Biochemist: The target is the probable RPABC3 subunit of DNA-directed RNA polymerases I, II and III, from Protostomia.

Target sequence: MAGIIFDDMFKVKSVDPDGKKFDRVSRYFCDAESFKMELIIDINSQIYPLKQNDKVRLVLATTLREDGLADEGEYDPKAEYPRIKQYEYVMYGKVYRLEDDDTGTDGGKLAAYASFGGLLMRLKGEAINLHGFEVDMNLYLLMKKTDF

Starting minibinder: SIVAELLGRLGSLEDYKKFSKEEKKKLKEFVRAMTSLDPELRDFALDVLNKEKDEEKFEEMLKHFQNPSLIHMKDPEPVKVYEGEEFYESRLQ

Predicted complex (target, then binder):
């Protein structure tokens, strides 16, 4: 898994459930297909619209290099990145908070928060599935719609 | 949009202090809505914008809204970079 810290399939459960607040960005609430993971993600829906019941592959990676070597946390728009050609939507951002859920019956749960230029992600689930996340790490989000 | 223009002009606390009262209000409304997923981040960001005092905290807040890019779209063009104003306005301009 060359630089990939998370890879799962999600199903869109709802779109902007609190009402659409932005013309070009929508908030999607998704559940994982494979693990008991909850995803909330802001996406530029004018460019990459999703709808309820769409299924997407979500990959989170620390580098776009297929060999997994560090790219120094900076995207070079002049470089070629073969990894991104497999995906339909790619954002670059930063993990800014990890939250333990110590207050309930959800022991062993972790929530990772990332910001992609103000577009927020919350990925919540069993801590074992979120081991690769660290605060202040740079992060690529790669997404494509799937037919299954 | 007015908010995308404001974000493009916003590099420091000094820049923000030069915004009009209406421009500051619109920016705060945007920040409240955009950060609503994370109330802790929302409260931090609004406190920074209301107090207008702490340059270091202002720079920390800005990191959430700067420097990432939308790198790739499959159609119609294989690779694009959208930053700042374009990140939110789309390519319909």
């Amino acid at each position: 898994m060359a630089g990939i810290i998370f890879d799962d399939m999600f199903k869109v459960k709802s779109v902007d459930p609190d009402g659409k607040k932005f013309d070009r960005v929508s908030r999607y609430f998704c559940d994982a297909e494979s693990f008991k993971m909850e995803l909330i993600i802001d996406i530029n829906s004018q460019i990459y619209p999703l709808k309820q019941n769409d299924k997407v592959r979500l990959v989170l990676a620390t580098t776009l290099r297929e060999d997994g070597l560090a790219d120094e946390g900076e995207y070079d728009p002049k470089a070629e990145y073969p990894r991104i050609k497999q995906y339909e939507y790619v954002m670059y951002g930063k993990v800014y908070r990890l939250e333990d859920d110590d207050t309930g019956t959800d022991g062993g749960k972790l929530a990772a928060y990332a910001s992609f230029g103000g577009l927020l992600m919350r990925l919540k689930g069993e801590a074992i599935n979120l081991h690769g996340f660290e605060v202040d790490m740079n992060l690529y989000l790669l997404m494509k719609k799937t037919d299954f | 949009s007015i908010v995308a223009e404001l974000l493009g002009r916003l590099g420091s606390l000094e820049d923000y202090k030069k915004f009009s009262k209406e421009e500051k209000k619109k920016l705060k409304e945007f920040v409240r809505a955009m950060t609503s997923l994370d109330p802790e981040l929302r409260d931090f960001a609004l406190d920074v914008l209301n107090k207008e005092k702490d340059e270091e905290k202002f720079e920390e807040m800005l990191k959430h809204f700067q420097n990432p890019s939308l790198i790739h779209m499959k159609d119609p063009e294989p690779v694009k970079v959208y930053e700042g104003e374009e990140f939110y306005e789309s390519r319909l301009q």

None of these binders has been made or assayed; structures and binding effects alike are predictions.

How would you characterise swapping the binder's Leu37 to Val?

Structural biologist: Predicted binding is impaired. This loop leucine nestles against the target's Ile40, Leu120, Met121 and Arg122, and the mutant cannot be placed reliably. Valine may be too short for that largely hydrophobic patch. The starting design remains our reference.

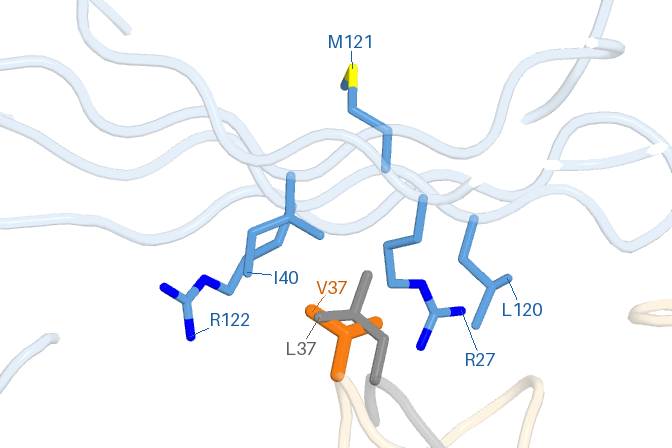
Leu37 to Val, with the old side chain gray, the new one orange, and target Arg27, Ile40, Leu120, Met121 and Arg122 blue. Here and below, any dashes link polar atoms that lie close in one sampled model; only those that persist from model to model count as bonds in the text.

Biochemist: True or false: Met34 to Ile with Pro76 to Gly strengthens binding.

Structural biologist: True, predicted binding improves, making this the reference. Helical Ile34 keeps methionine's contacts with target Phe22 and Gly118, but loses Leu119 and a backbone hydrogen bond to Arg27. In a loop, Gly76 grazes target Lys85, where proline had no lasting contact. Binder Leu70 now meets target Ile47, while binder Met73 touches target Tyr87 and pairs backbones with Glu88. Neither swap can be credited alone.

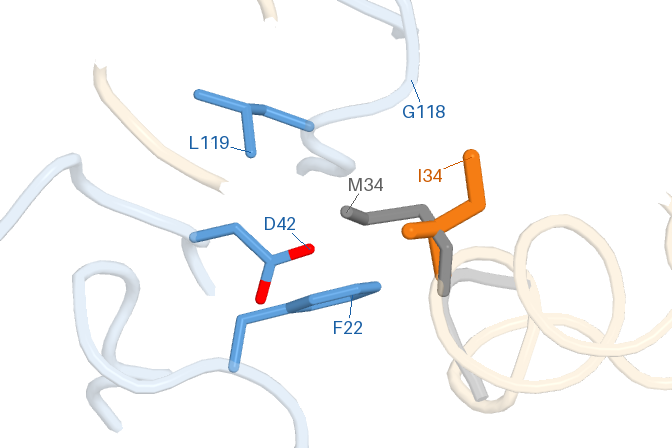
Met34 to Ile, beside target Phe22, Asp42, Gly118 and Leu119.

Biochemist: Would it bind better or worse after Leu92 to Gln?

Structural biologist: Neither, it is expected to be similar. This residue in the last helix leaves target Phe22 and only brushes Arg24, while binder Tyr88 settles against target Gly117. The leucine's contact seems dispensable.

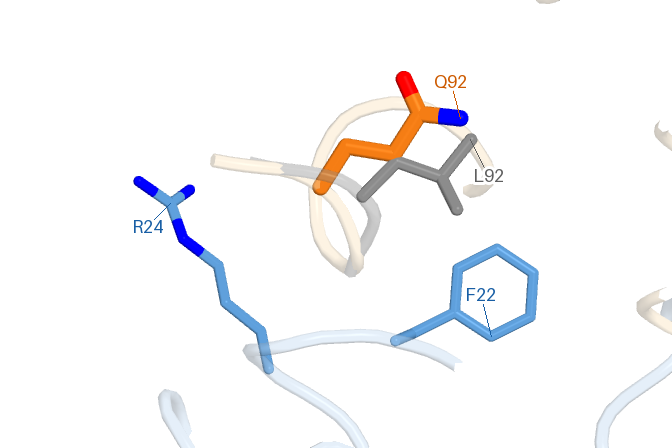
Leu92 to Gln, with target Phe22 and Arg24.

Biochemist: Do Leu70 to Phe and Glu89 to Ile make it stick better?

Structural biologist: No, modelled binding stays roughly where it was. On the binder's first strand, Phe70 keeps target Ile47 and Tyr89 but loses Met91. Helical Ile89 hydrogen-bonds through its backbone to target Arg24, which glutamate only skimmed, and binder Leu92 leaves target Phe22.

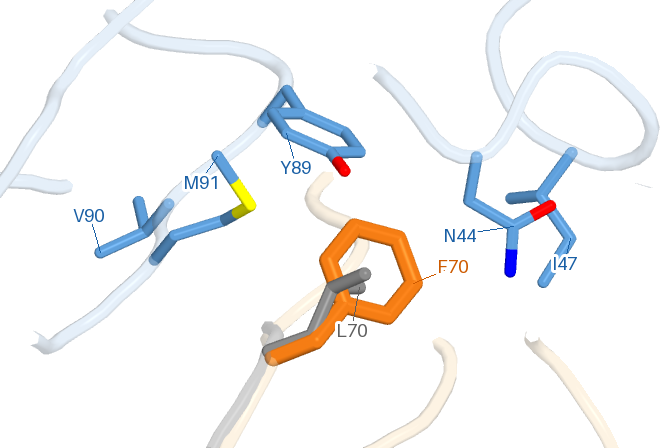
Leu70 to Phe, among target Asn44, Ile47, Tyr89, Val90 and Met91.

Biochemist: What is the outcome of Ile34 to Val?

Structural biologist: Essentially unchanged binding is predicted. Valine loses target Gly118, and binder Gln93 leaves target Arg24. The smaller branched side chain still reaches target Phe22, which may suffice.

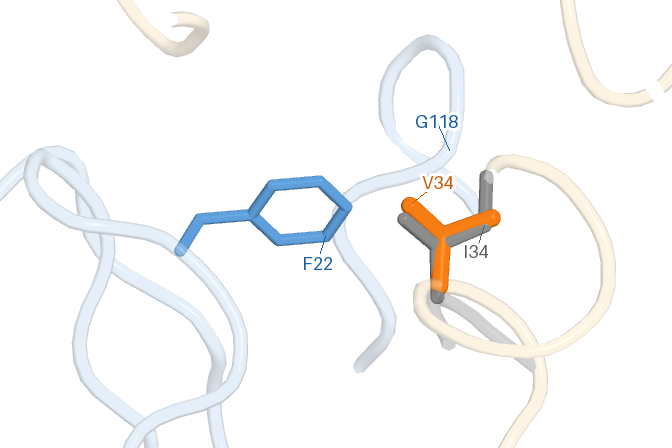
Ile34 to Val, near target Phe22 and Gly118.

Biochemist: True or false: Leu70 to Gly strengthens binding.

Structural biologist: False; computed binding is about the same. Packing against target Ile47, Tyr89 and Met91 gives way to a faint touch on Val90. Binder Val81 and Ser90 also lose target Tyr75 and Asn44, respectively, while binder Arg91 gains a salt bridge to target Asp23. The contacts don't explain why such losses are tolerated.

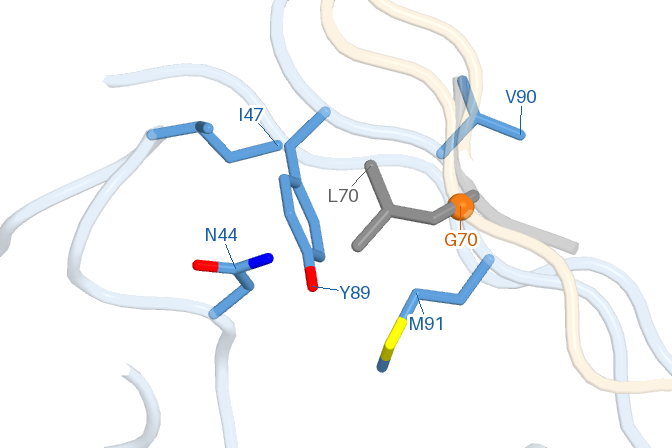
Leu70 to Gly, among target Asn44, Ile47, Tyr89, Val90 and Met91.

Biochemist: Better or worse after Tyr88 to Asn?

Structural biologist: Worse, the prediction says, with no dependable binding arrangement. The tyrosine only grazes target Gly117, so contacts explain little. Perhaps its ring supports the binder's last helix, where asparagine is a poorer helix former.

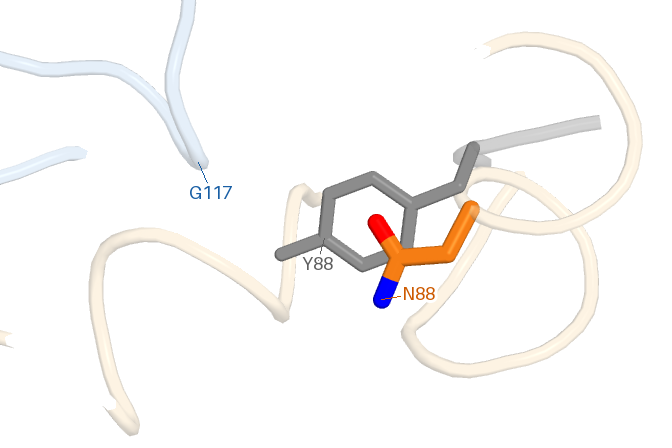
Tyr88 to Asn, beside target Gly117.

Biochemist: Does Leu92 to Met make it stick better?

Structural biologist: No, predicted binding hardly moves. Although hydrophobic, methionine behaves like glutamine here, giving up target Phe22 for a light touch on Arg24.

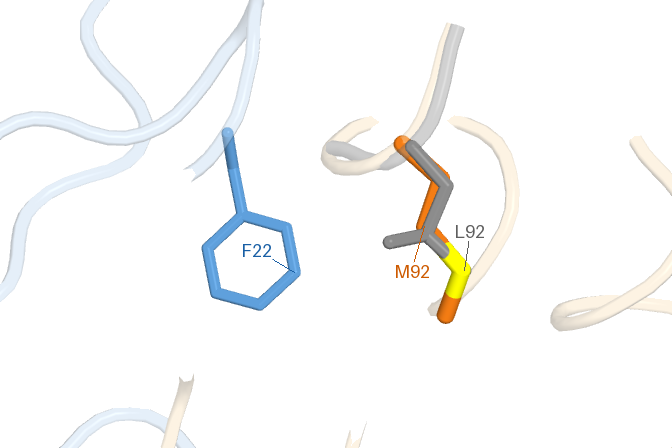
Leu92 to Met, with target Phe22.

Biochemist: Characterise the effect of Ala33 to Gly.

Structural biologist: Modelled binding is about unchanged. This helical alanine rests against target Lys21 and Phe22, whereas glycine makes no persistent contact. The methyl group apparently contributes little.

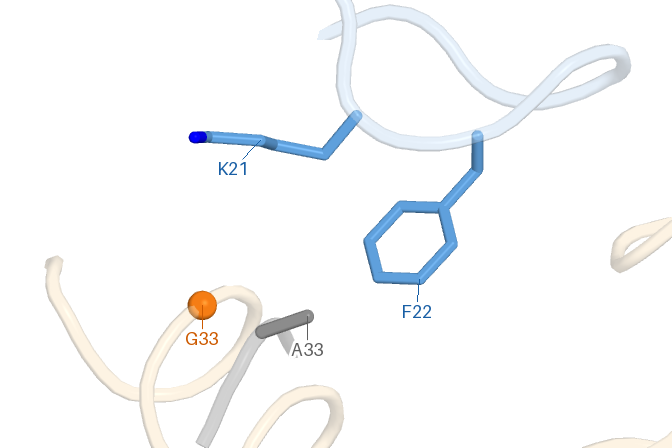
Ala33 to Gly, near target Lys21 and Phe22.

Biochemist: True or false: Leu92 to Glu strengthens binding.

Structural biologist: False; predicted binding is essentially unchanged. Glutamate leaves target Phe22 without finding a stable partner. Elsewhere, binder Lys63 meets target Lys94 and forms a salt bridge with Asp136, binder Phe87 gains target Phe116, and binder Leu37 loses target Met121. Position 92 seems to tolerate even a charge.

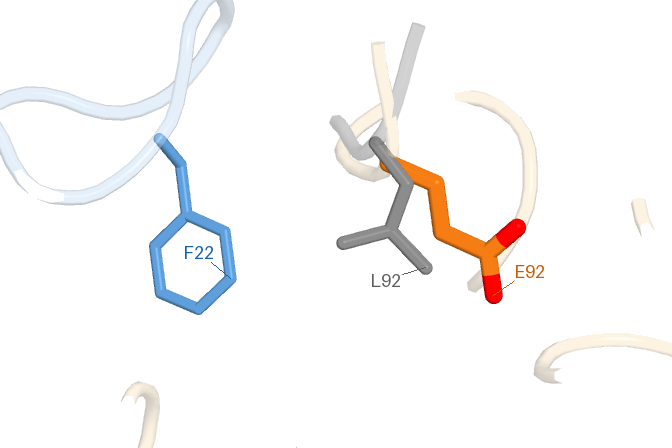
Leu92 to Glu, with target Phe22.

Biochemist: Would binding be better or worse after Tyr82 to Leu?

Structural biologist: Neither, by prediction. Both side chains reach target Ile47 from the binder's second strand, suggesting the ring is unnecessary. Binder His64, Leu70 and Lys80 gain contacts with target Ser115, Asn44 and Ile47, respectively, while binder Ser90 loses its backbone hydrogen bond to target Asn44.

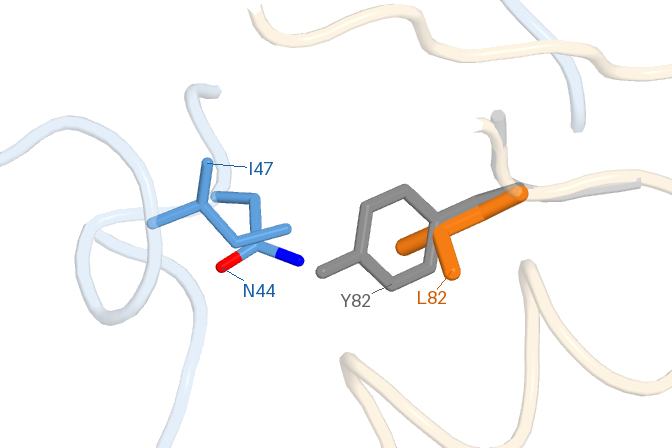
Tyr82 to Leu, beside target Asn44 and Ile47.

Biochemist: Does His64 to Thr tighten the hold?

Structural biologist: No, computed binding stays about level. This helical position still touches target Tyr96 and hydrogen-bonds through its backbone to Ser115. That may be enough, although its backbone bond with target Gly118 goes and binder Leu37 loses target Met121.

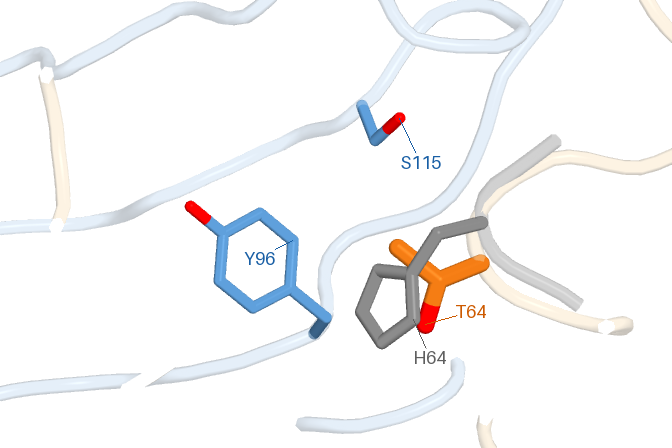
His64 to Thr, with target Tyr96 and Ser115.

Biochemist: How would you characterise Phe65 to Val together with Tyr82 to Gln?

Structural biologist: Impaired binding is predicted. In the reference, helical Phe65 covers target Gly118 and binder Tyr82 meets target Ile47; the mutant's placement is uncertain. Either swap could remove useful nonpolar packing, and their effects cannot be separated here.

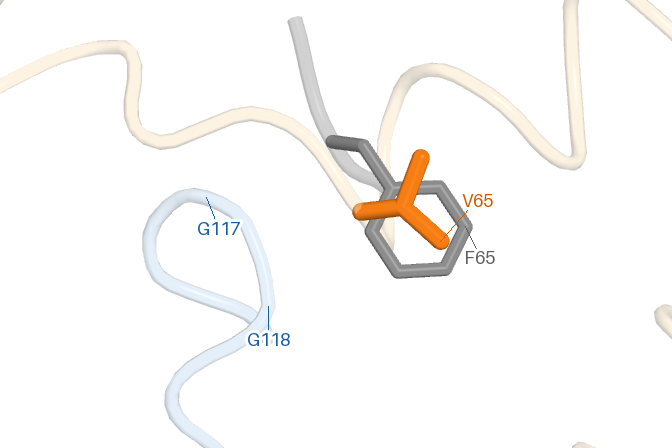
Phe65 to Val, with the mutant overlaid on the reference pose beside target Gly117 and Gly118.

Biochemist: True or false: Ser69 to Met strengthens binding.

Structural biologist: True, modelled binding improves, and this becomes the reference. The strand keeps its backbone hydrogen bond with target Tyr92, while methionine adds packing against target Tyr75, Tyr92 and Tyr140. Its long, flexible side chain probably fills an aromatic patch that serine cannot reach.

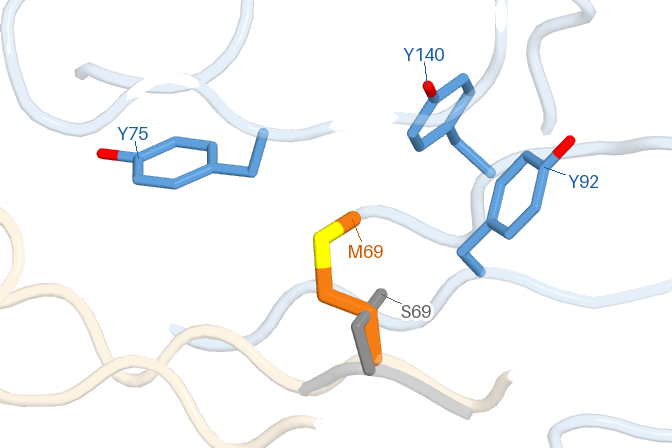
Ser69 to Met, among target Tyr75, Tyr92 and Tyr140.

Biochemist: Better or worse after Phe65 to Ser?

Structural biologist: Worse, as modelled. The ring's contact with target Gly118 gives way to a glancing one with Gly117, and binder His64 loses its backbone bond with target Gly118. Glycine leaves the backbone exposed, and a broad ring probably covers it better than a small side chain, consistent with the earlier mutant containing Val65.

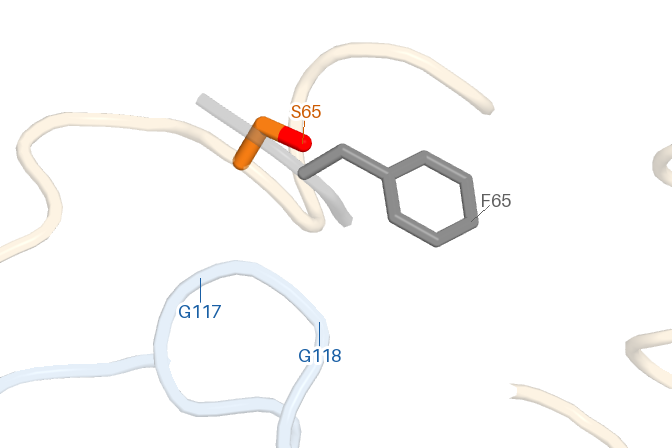
Phe65 to Ser, beside target Gly117 and Gly118.

Biochemist: Does Glu40 to Lys make the binder stick better?

Structural biologist: Yes, it improves predicted binding and joins the reference. This helical residue still lies against target Arg97, but trades its salt bridge with that arginine for one with target Glu99. The new pairing apparently outweighs having two positive charges close together.

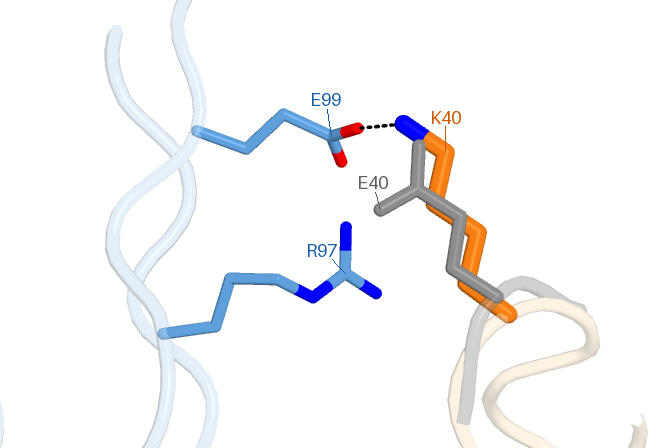
Glu40 to Lys, with target Arg97 and Glu99.

Biochemist: Characterise the outcome of Arg91 to Ile.

Structural biologist: Predicted binding improves greatly, so this swap is kept too. From the last helix, isoleucine retains contact with target Val25 and Leu119 and adds Asn44, giving up arginine's hydrogen bond to the Gly117 backbone. Binder Ile34 gains target Leu119, binder His64 bonds to target Ser115 through its side chain instead of its backbone, and binder Gln93 stops resting against target Arg24. A compact hydrophobe probably suits this largely nonpolar spot better than a long, charged residue.

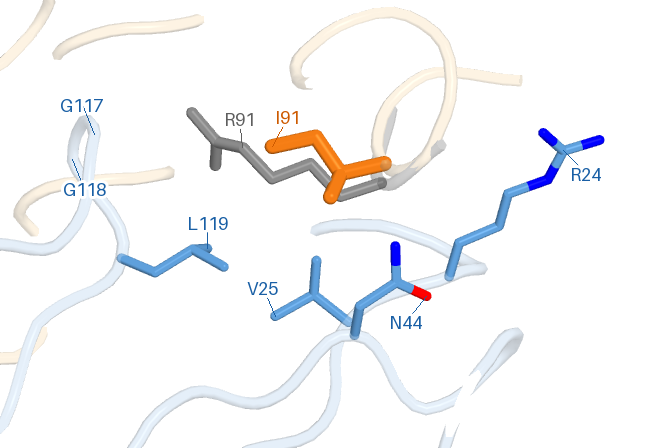
Arg91 to Ile, among target Arg24, Val25, Asn44, Gly117, Gly118 and Leu119.

Biochemist: Which design is best overall?

Structural biologist: The one combining Met34 to Ile, Glu40 to Lys, Ser69 to Met, Pro76 to Gly and Arg91 to Ile. It is predicted to bind far better than the start, with a confidently modelled interface.

Its sequence: SIVAELLGRLGSLEDYKKFSKEEKKKLKEFVRAITSLDPKLRDFALDVLNKEKDEEKFEEMLKHFQNPMLIHMKDGEPVKVYEGEEFYESILQ

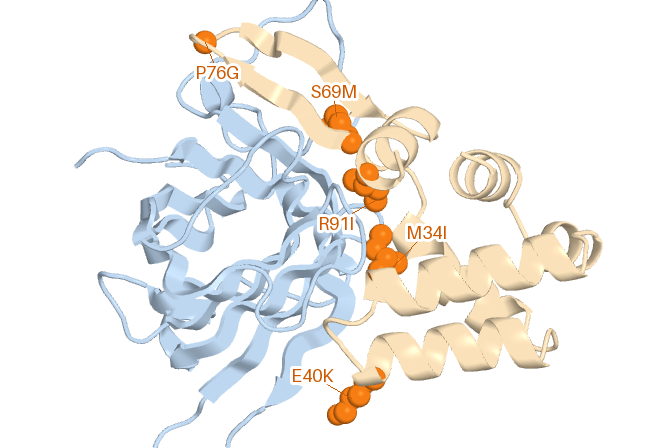
The final complex, with the target pale blue, the binder pale orange and side chains that differ from the start as orange spheres.

Biochemist: So what does this target want from a binder?

Structural biologist: The predictions favor well-fitted hydrophobic side chains: Ile91 against target Val25 and Leu119, Met69 among the target's tyrosines, Leu37 by target Ile40 and Leu120, and Phe65 over target Gly118. They also favor Lys40 facing target Glu99. In the model, binder residues 69, 71 and 73 pair backbones with target Tyr92, Val90 and Glu88. Ile34 and Gly76 are supported only as a pair.

Binder positions 33, 64, 70 and 92 tolerate the swaps tried, so not every contact appears essential. The predictions argue against shortening Leu37 or replacing the rings of Phe65 and Tyr88 with small polar side chains.